Scientist: What surface does the binder cover on this target, ribosomal RNA large subunit methyltransferase H from Saprospiraceae?

Colleague: A patch of helices and neighbouring loops, with both nonpolar and charged side chains. Each effect rests on a computed assessment of a predicted interface, so neither structures nor outcomes are measured.

Scientist: The target is: MKVHLWAMGASSDEWISEGEKLYVRRIERYMPFEYKCIQPGKSSSDKLKVLSAEASWLQQQFETTPSKIILLDEKGPQLTSEQFSKRLEKWRQGSHKRLVFLIGSAYGYEERVYKMADETLGLSLMTLPHQICRLVFLEQMYRACTILRGESYHHE

The starting design, a 66-residue minibinder, is: SLDIFEPRSFEDLQHARIYYEMLYVLVKSNPELLREAERAFRRDLRASGFSDEDYRAIRARVRRAH

Folding the sequences together gives this model.
């Protein structure tokens, strides 16, 4: 099962992108992994139009390929690093072809996206800027990989 | 969740700097939390085999950028 992080919006600022690339390379040591930023359709200043285009693009992807969909949402359940590593292992043992984590833009998500999601997950009790959410999640994914392999990055 | 106080090991100084930069941006507006976060980061940096000079260089670079 391939694991995906799909971030809605433009590519991250330079220092965040540097960190994203580092963590992606590290995660790829442990499993097939894809990270990409998604801007479907034309640029628009209309928030509702942007959100609708994102939801439509996601709907198309999930209609064509069976996917386990985890929505990153600030109100989702908070997991410790060890809890997340165990949950990741369980999700990857499922029958879907893809495990997809979604991170929204600063505009959040259209309601259709919440209805598509199988589960929600919270990153932090603090509200995070959307590009920082991307970097935080990638660090947490890398940490989960090291926990599952008993490696020294994570200390109990 | 973001476990800023849990120990971690860094493979190299680039990794440590990227982590510190993320940490600093998240907590810099709360001085008490920043102090605790930096204490935890310094501990992890030393445990990873790096020096206090390395910590000071990372801190200076990141604070200059933000």
């Amino acid at each position: 099962m391939k694991v995906h992080l799909w971030a809605m919006g433009a590519s991250s600022d330079e220092w965040i992108s540097e960190g994203e690339k580092l963590y992606v390379r590290r995660i790829e040591r442990y499993m097939p992994f894809e990270y990409k930023c998604i801007q479907p359709g034309k640029s628009s200043s209309d928030k509702l139009k942007v959100l609708s285009a994102e939801a439509s693009w996601l709907q198309q992807q999930f209609e064509t390929t069976p996917s386990k969909i985890i929505l990153l949402d600030e109100k989702g359940p908070q997991l410790t690093s060890e809890q997340f590593s165990k949950r990741l292992e369980k999700w990857r043992q499922g029958s879907h072809k893809r495990l997809v984590f979604l991170i929204g833009s600063a505009y959040g998500y259209e309601e259709r996206v919440y209805k598509m999601a199988d589960e929600t997950l919270g990153l932090s009790l603090m509200t995070l800027p959307h590009q920082i959410c991307r970097l935080v999640f990638l660090e947490q994914m890398y940490r989960a990989c090291t926990i599952l392999r008993g490696e020294s990055y994570h200390h109990e | 969740s973001l476990d800023i106080f849990e120990p971690r090991s860094f493979e190299d100084l680039q990794h440590a700097r990227i982590y510190y930069e993320m940490l600093y941006v998240l907590v810099k507006s709360n001085p008490e939390l920043l102090r605790e976060a930096e204490r935890a980061f310094r501990r992890d940096l030393r445990a990873s085999g790096f020096s206090d000079e390395d910590y000071r260089a990372i801190r200076a670079r990141v604070r200059r950028a933000h």

Each variant is compared with the parent, the best design so far. What does Q14->R, in the binder's first helix, do?

Colleague: The predicted effect is positive. Q14 hydrogen-bonds to target E18 and rests against L22. Arginine forms a salt bridge with E18, which probably outweighs having the target's positive R25 nearby. This variant becomes the parent.

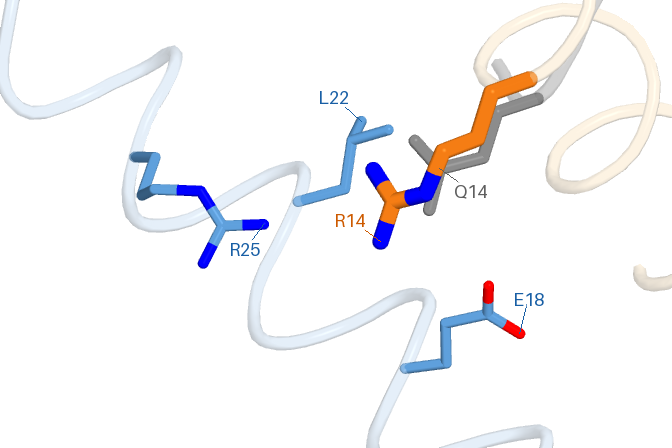
Q14->R near target E18, L22 and R25, with the old side chain gray, the new one orange and target residues blue. Only one of the repeated predictions is pictured each time, with dashes for its possible hydrogen bonds; some don't hold up in repeat predictions, and the text doesn't count them.

Scientist: And F10->Y, in the binder's opening loop?

Colleague: It has a negative predicted effect, so F10 stays. Neither ring touches the target consistently. Binder S9 trades packing against target H155 for a hydrogen bond to the backbone of S152, but that does not clearly explain the decline.

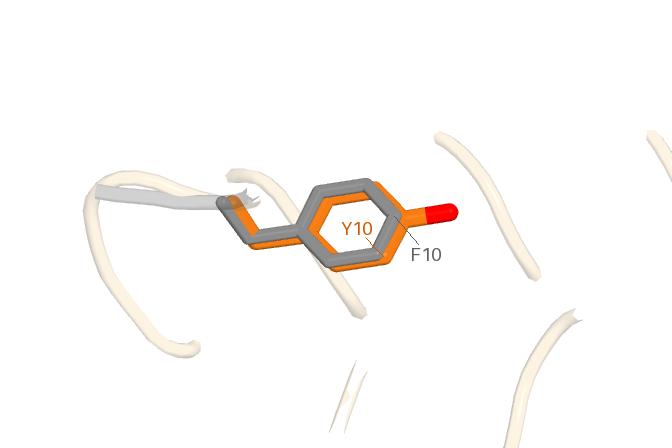
F10->Y, with no target residue close enough to draw.

Scientist: What about V27->T, in the first helix?

Colleague: The predicted effect is neutral. Threonine is a polar residue of similar size, and neither it nor valine has a lasting contact with the target. The parent stands.

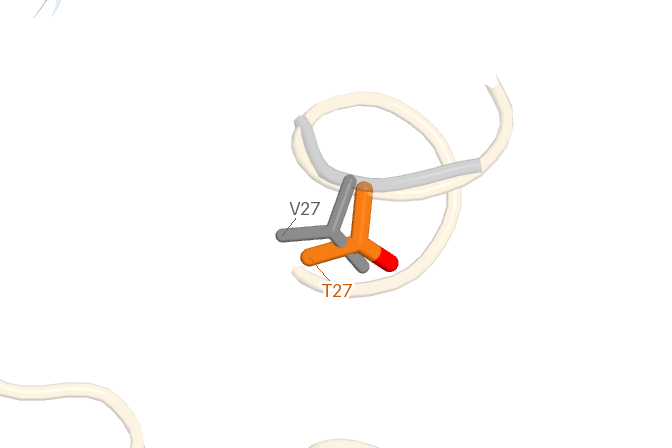
V27->T, with no target residue near enough to show.

Scientist: Suppose H15->N and E21->D go into that helix together.

Colleague: The predicted effect is strongly negative, and both are dropped. H15 nestles among target L22, Y23, R26 and Y153 and hydrogen-bonds to R26. Asparagine keeps only the R26 contacts, while the shorter D21 still meets target W15. Losing the ring's packing is a plausible cost, but the two mutations cannot be separated.

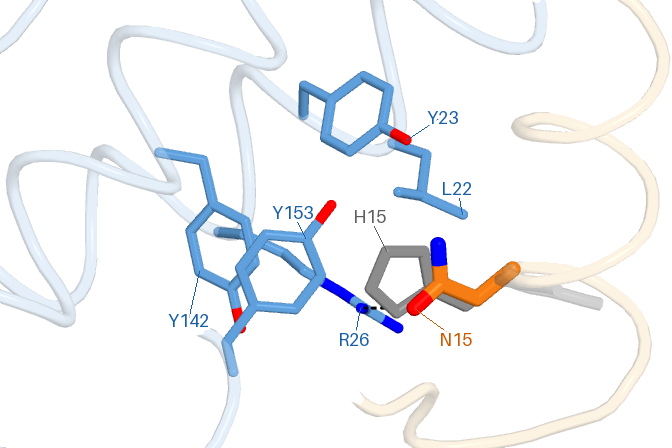
H15->N beside target L22, Y23, R26, Y142 and Y153.

Scientist: How does E6->V fare, back in the loop?

Colleague: Its predicted effect is negligible. E6 forms a salt bridge with target R143, whereas valine only grazes R143 and the chain end, H154 to E156. That charge pair seems dispensable here, though with no gain, E6 remains.

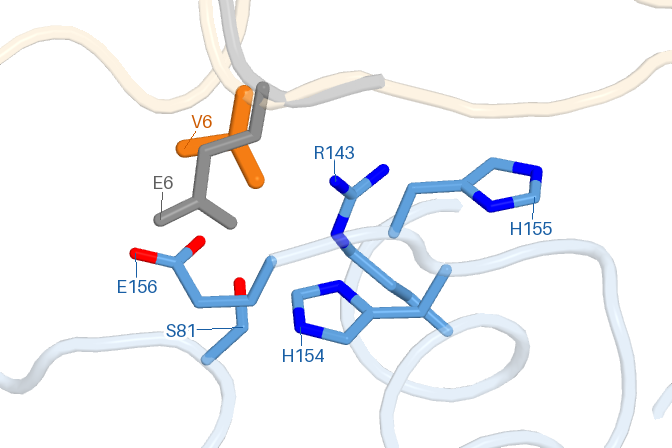
E6->V with target S81, R143, H154, H155 and E156.

Scientist: And its neighbour, P7->A?

Colleague: The prediction is essentially unchanged. P7 lies against target H155, and its backbone hydrogen-bonds to H155 and R143. Alanine leans on Y153 instead, and binder R8 loses its salt bridge with target E139. The loop appears to have more than one workable arrangement. The parent keeps proline.

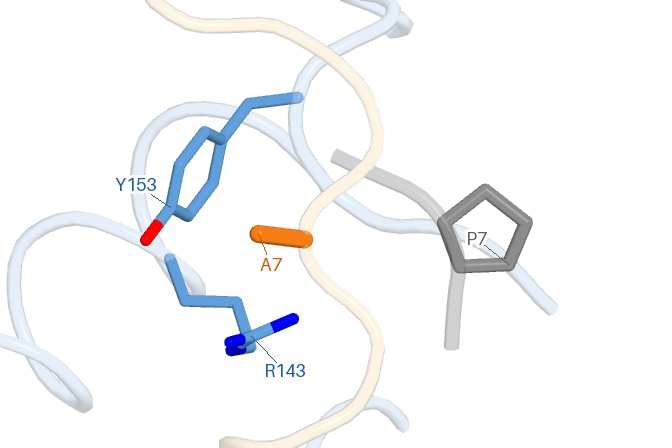
P7->A near target R143 and Y153, with the old binder laid onto the new pose.

Scientist: What comes of pairing S9->L in the loop with E21->M in the helix?

Colleague: A neutral predicted effect, so neither is kept. Like serine, leucine touches target S152 and H155 and makes a backbone hydrogen bond with Y153. Methionine sits against target W15, as glutamate does. The greasier side chains find no new partners, which may be why little changes.

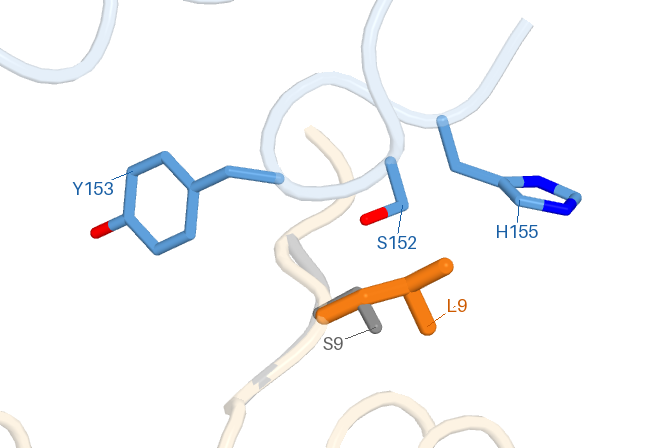
S9->L alongside target S152, Y153 and H155.

Scientist: Take H15->G with Y19->R, both in the helix.

Colleague: Here the predicted effect is negative, and the parent stands. Glycine has no side chain to replace the histidine ring and only brushes target L22, Y23 and R26. Y19 lies against target E139, but arginine, despite its opposite charge, finds no stable partner. Either loss could matter. The decline is smaller than with H15->N and E21->D, so ring loss alone may not account for that earlier result.

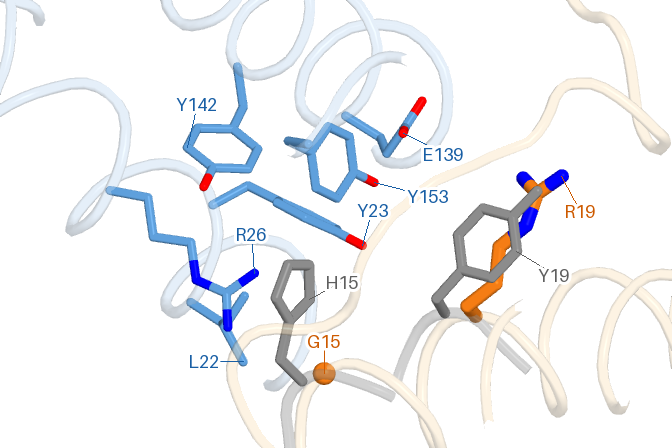
H15->G and Y19->R with target L22, Y23, R26, E139, Y142 and Y153.

Scientist: What does S9->R do by itself?

Colleague: The predicted effect is positive, making this the new parent. Arginine gives up serine's contacts with target S152, Y153 and H155 and settles on no others. Binder P7 also lets go of H155, while binder L26 gains packing against target L128 and V136. The helix may seat better, but the contacts do not really explain the improvement.

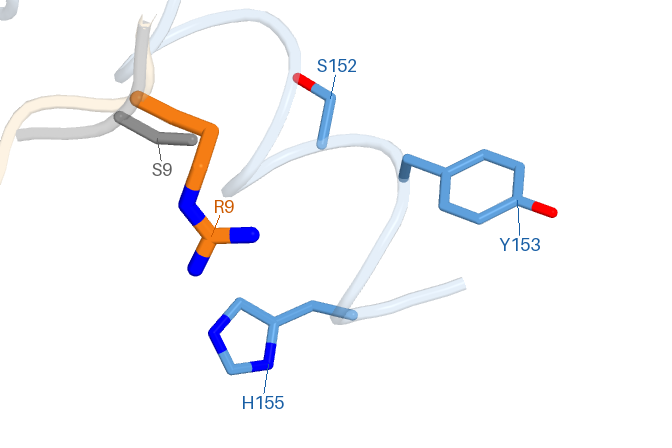
S9->R with target S152, Y153 and H155.

Scientist: How about L2->F and I4->P, near the start of the binder?

Colleague: Together their predicted effect is positive, and both are carried forward. L2 rests on target S124, whereas phenylalanine reaches the nonpolar V136 and makes a backbone hydrogen bond with L123. Position 4 has no persistent contact either way, although proline may stiffen the loop. Binder D3 loses its bonds to target S81, Q140 and R143, while E6 gains contacts with S81 and R143. Neither mutation can take sole credit.

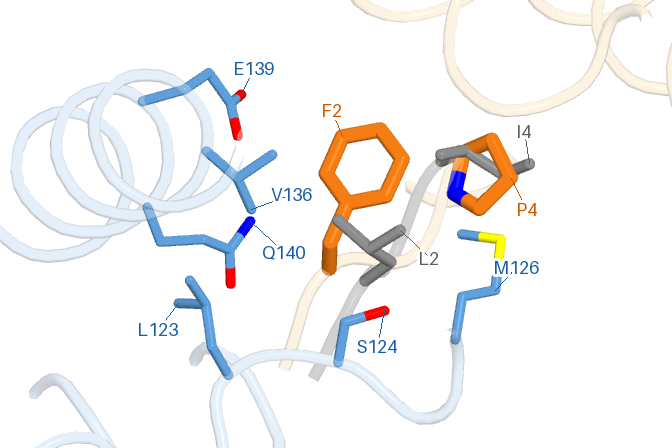
L2->F and I4->P with target L123, S124, M126, V136, E139 and Q140.

Scientist: And R8->Q in the loop, combined with L26->D in the helix?

Colleague: The pair has a strongly negative predicted effect and is discarded. Glutamine swaps R8's salt bridge with target E139 for packing and a hydrogen bond with Y153. L26 lies against target I132, while aspartate meets L128 instead. Putting a charge against such nonpolar residues is probably costly, though the mutation at position 8 may contribute.

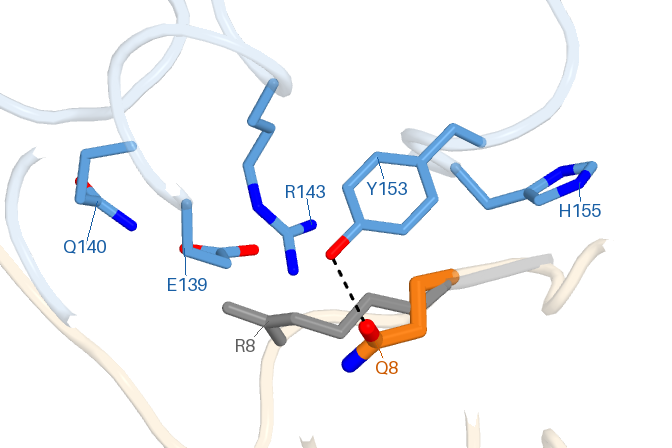
R8->Q near target E139, Q140, R143, Y153 and H155.

Scientist: Does S1->A, at the binder's tip, make a difference?

Colleague: Hardly any is predicted. Alanine loses serine's hydrogen bond to target Q78 but still touches that residue and keeps the backbone hydrogen bond with L79. The hydroxyl therefore seems optional. The parent is unchanged.

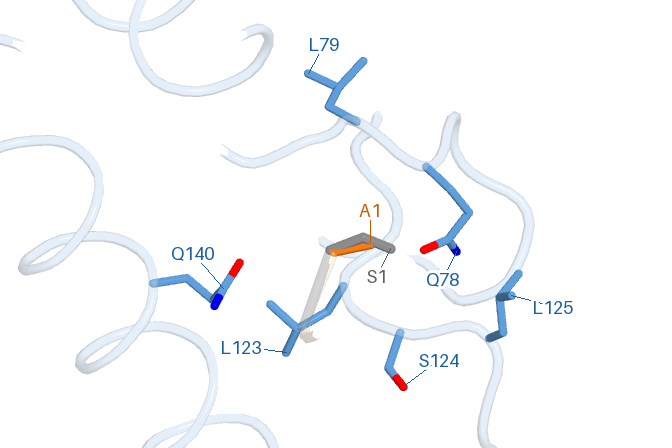
S1->A with target Q78, L79, L123, S124, L125 and Q140.

Scientist: What happens with V25->A, in the helix?

Colleague: The predicted effect is neutral. Both side chains touch target W15, so a single methyl group apparently suffices against that broad ring. Valine stays.

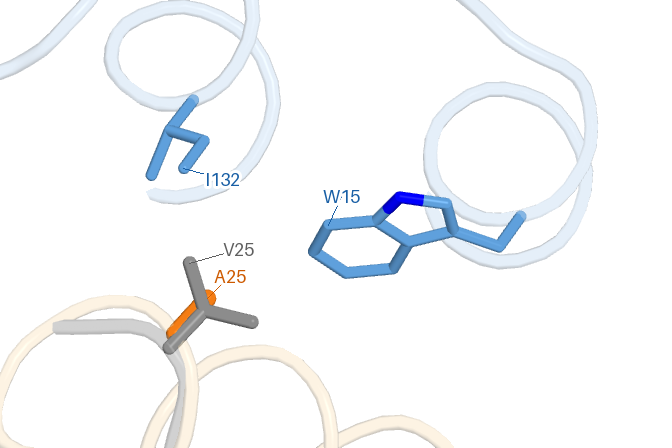
V25->A beside target W15 and I132.

Scientist: Consider F2->M in the loop with R17->Y in the helix.

Colleague: The predicted effect is strongly negative, and neither is adopted. In the parent, F2 contacts target V136 and L123, and R17 forms a salt bridge with target E18. The variant cannot be placed reliably on the target, so its contacts are unknown. Losing the ring, the charge or both could be responsible.

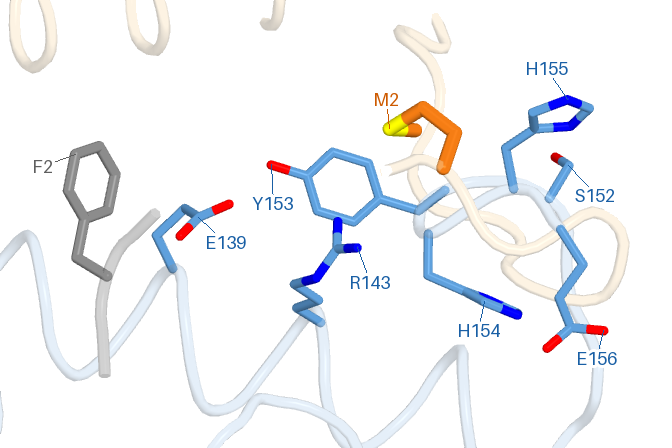
F2->M, with the variant laid onto the parent's pose, near target E139, R143 and S152 to E156.

Scientist: And F2->P alone?

Colleague: That gives a strongly negative predicted effect, so F2 remains. Proline touches target V136 and Q140, but the backbone hydrogen bond with L123 disappears. It lacks both an amide hydrogen and phenylalanine's reach, and it restricts the backbone, any of which might unsettle this end of the loop.

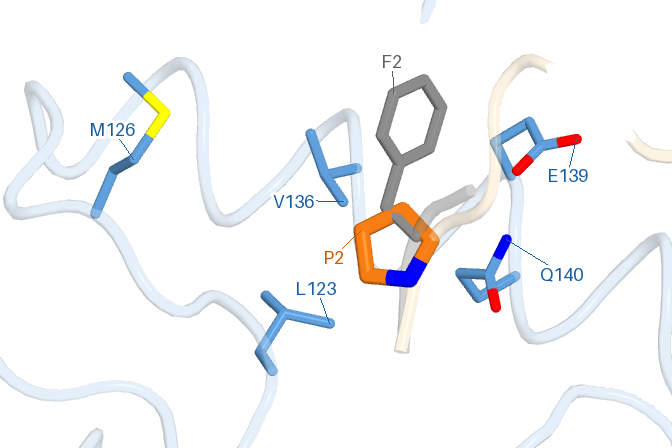
F2->P with target L123, M126, V136, E139 and Q140.

Scientist: What about R8->W, in the loop?

Colleague: The predicted effect is neutral, and R8 stays. Arginine pairs with target E139 but sits near the like-charged R143. Tryptophan hydrogen-bonds to E139 and spreads across Y142, R143, T146 and Y153, while binder E11 loses its packing on target R26 and its hydrogen bond to Y142. The gains and losses may cancel, and a positive charge does not seem essential here.

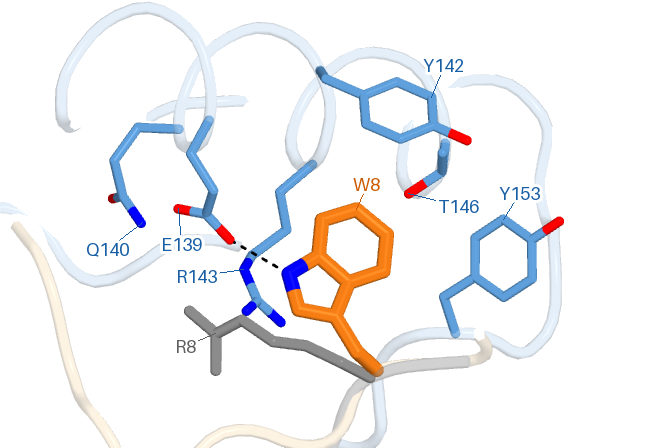
R8->W among target E139, Q140, Y142, R143, T146 and Y153.

Scientist: Which design comes out best overall?

Colleague: The one carrying L2->F, I4->P, S9->R and Q14->R. It is predicted to be far better than the start, with a confidently modelled interface. Its sequence is: SFDPFEPRRFEDLRHARIYYEMLYVLVKSNPELLREAERAFRRDLRASGFSDEDYRAIRARVRRAH

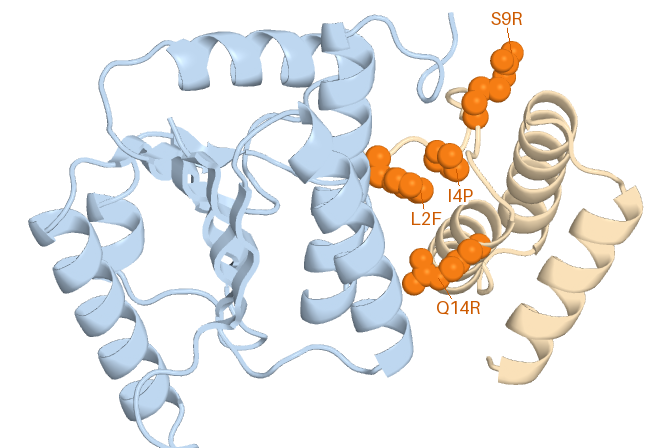
The final complex, with the target pale blue, the binder pale orange and the side chains that differ from the start as orange spheres.

Scientist: So what does this target want from a binder?

Colleague: The predictions favor an extended loop and a helix working together. In the loop, they favor phenylalanine at binder position 2, against target V136 and with its backbone bonded to L123, in the company of P4. Position 8 takes arginine or tryptophan facing target E139, and arginine is preferred at 9 for unclear reasons. The acidic E11 and D12 pair with target R26, though neither is varied.

In the helix, the favored design sets R14 and R17 against target E18, and the H15 ring among target L22, Y23 and R26. Binder I18, M22 and L26 cover a largely nonpolar stretch that includes target L22, L135, V136 and I132, and Y19 rests on E139. Of these, only R14 is tested alone. Binder positions 1, 6, 7, 25 and 27 tolerate the substitutions tried.

The predictions argue against proline at 2 and tyrosine at 10. Less certainly, since the evidence comes from paired mutations, they also disfavor shrinking H15, replacing R17 or Y19, and putting a negative charge at 26.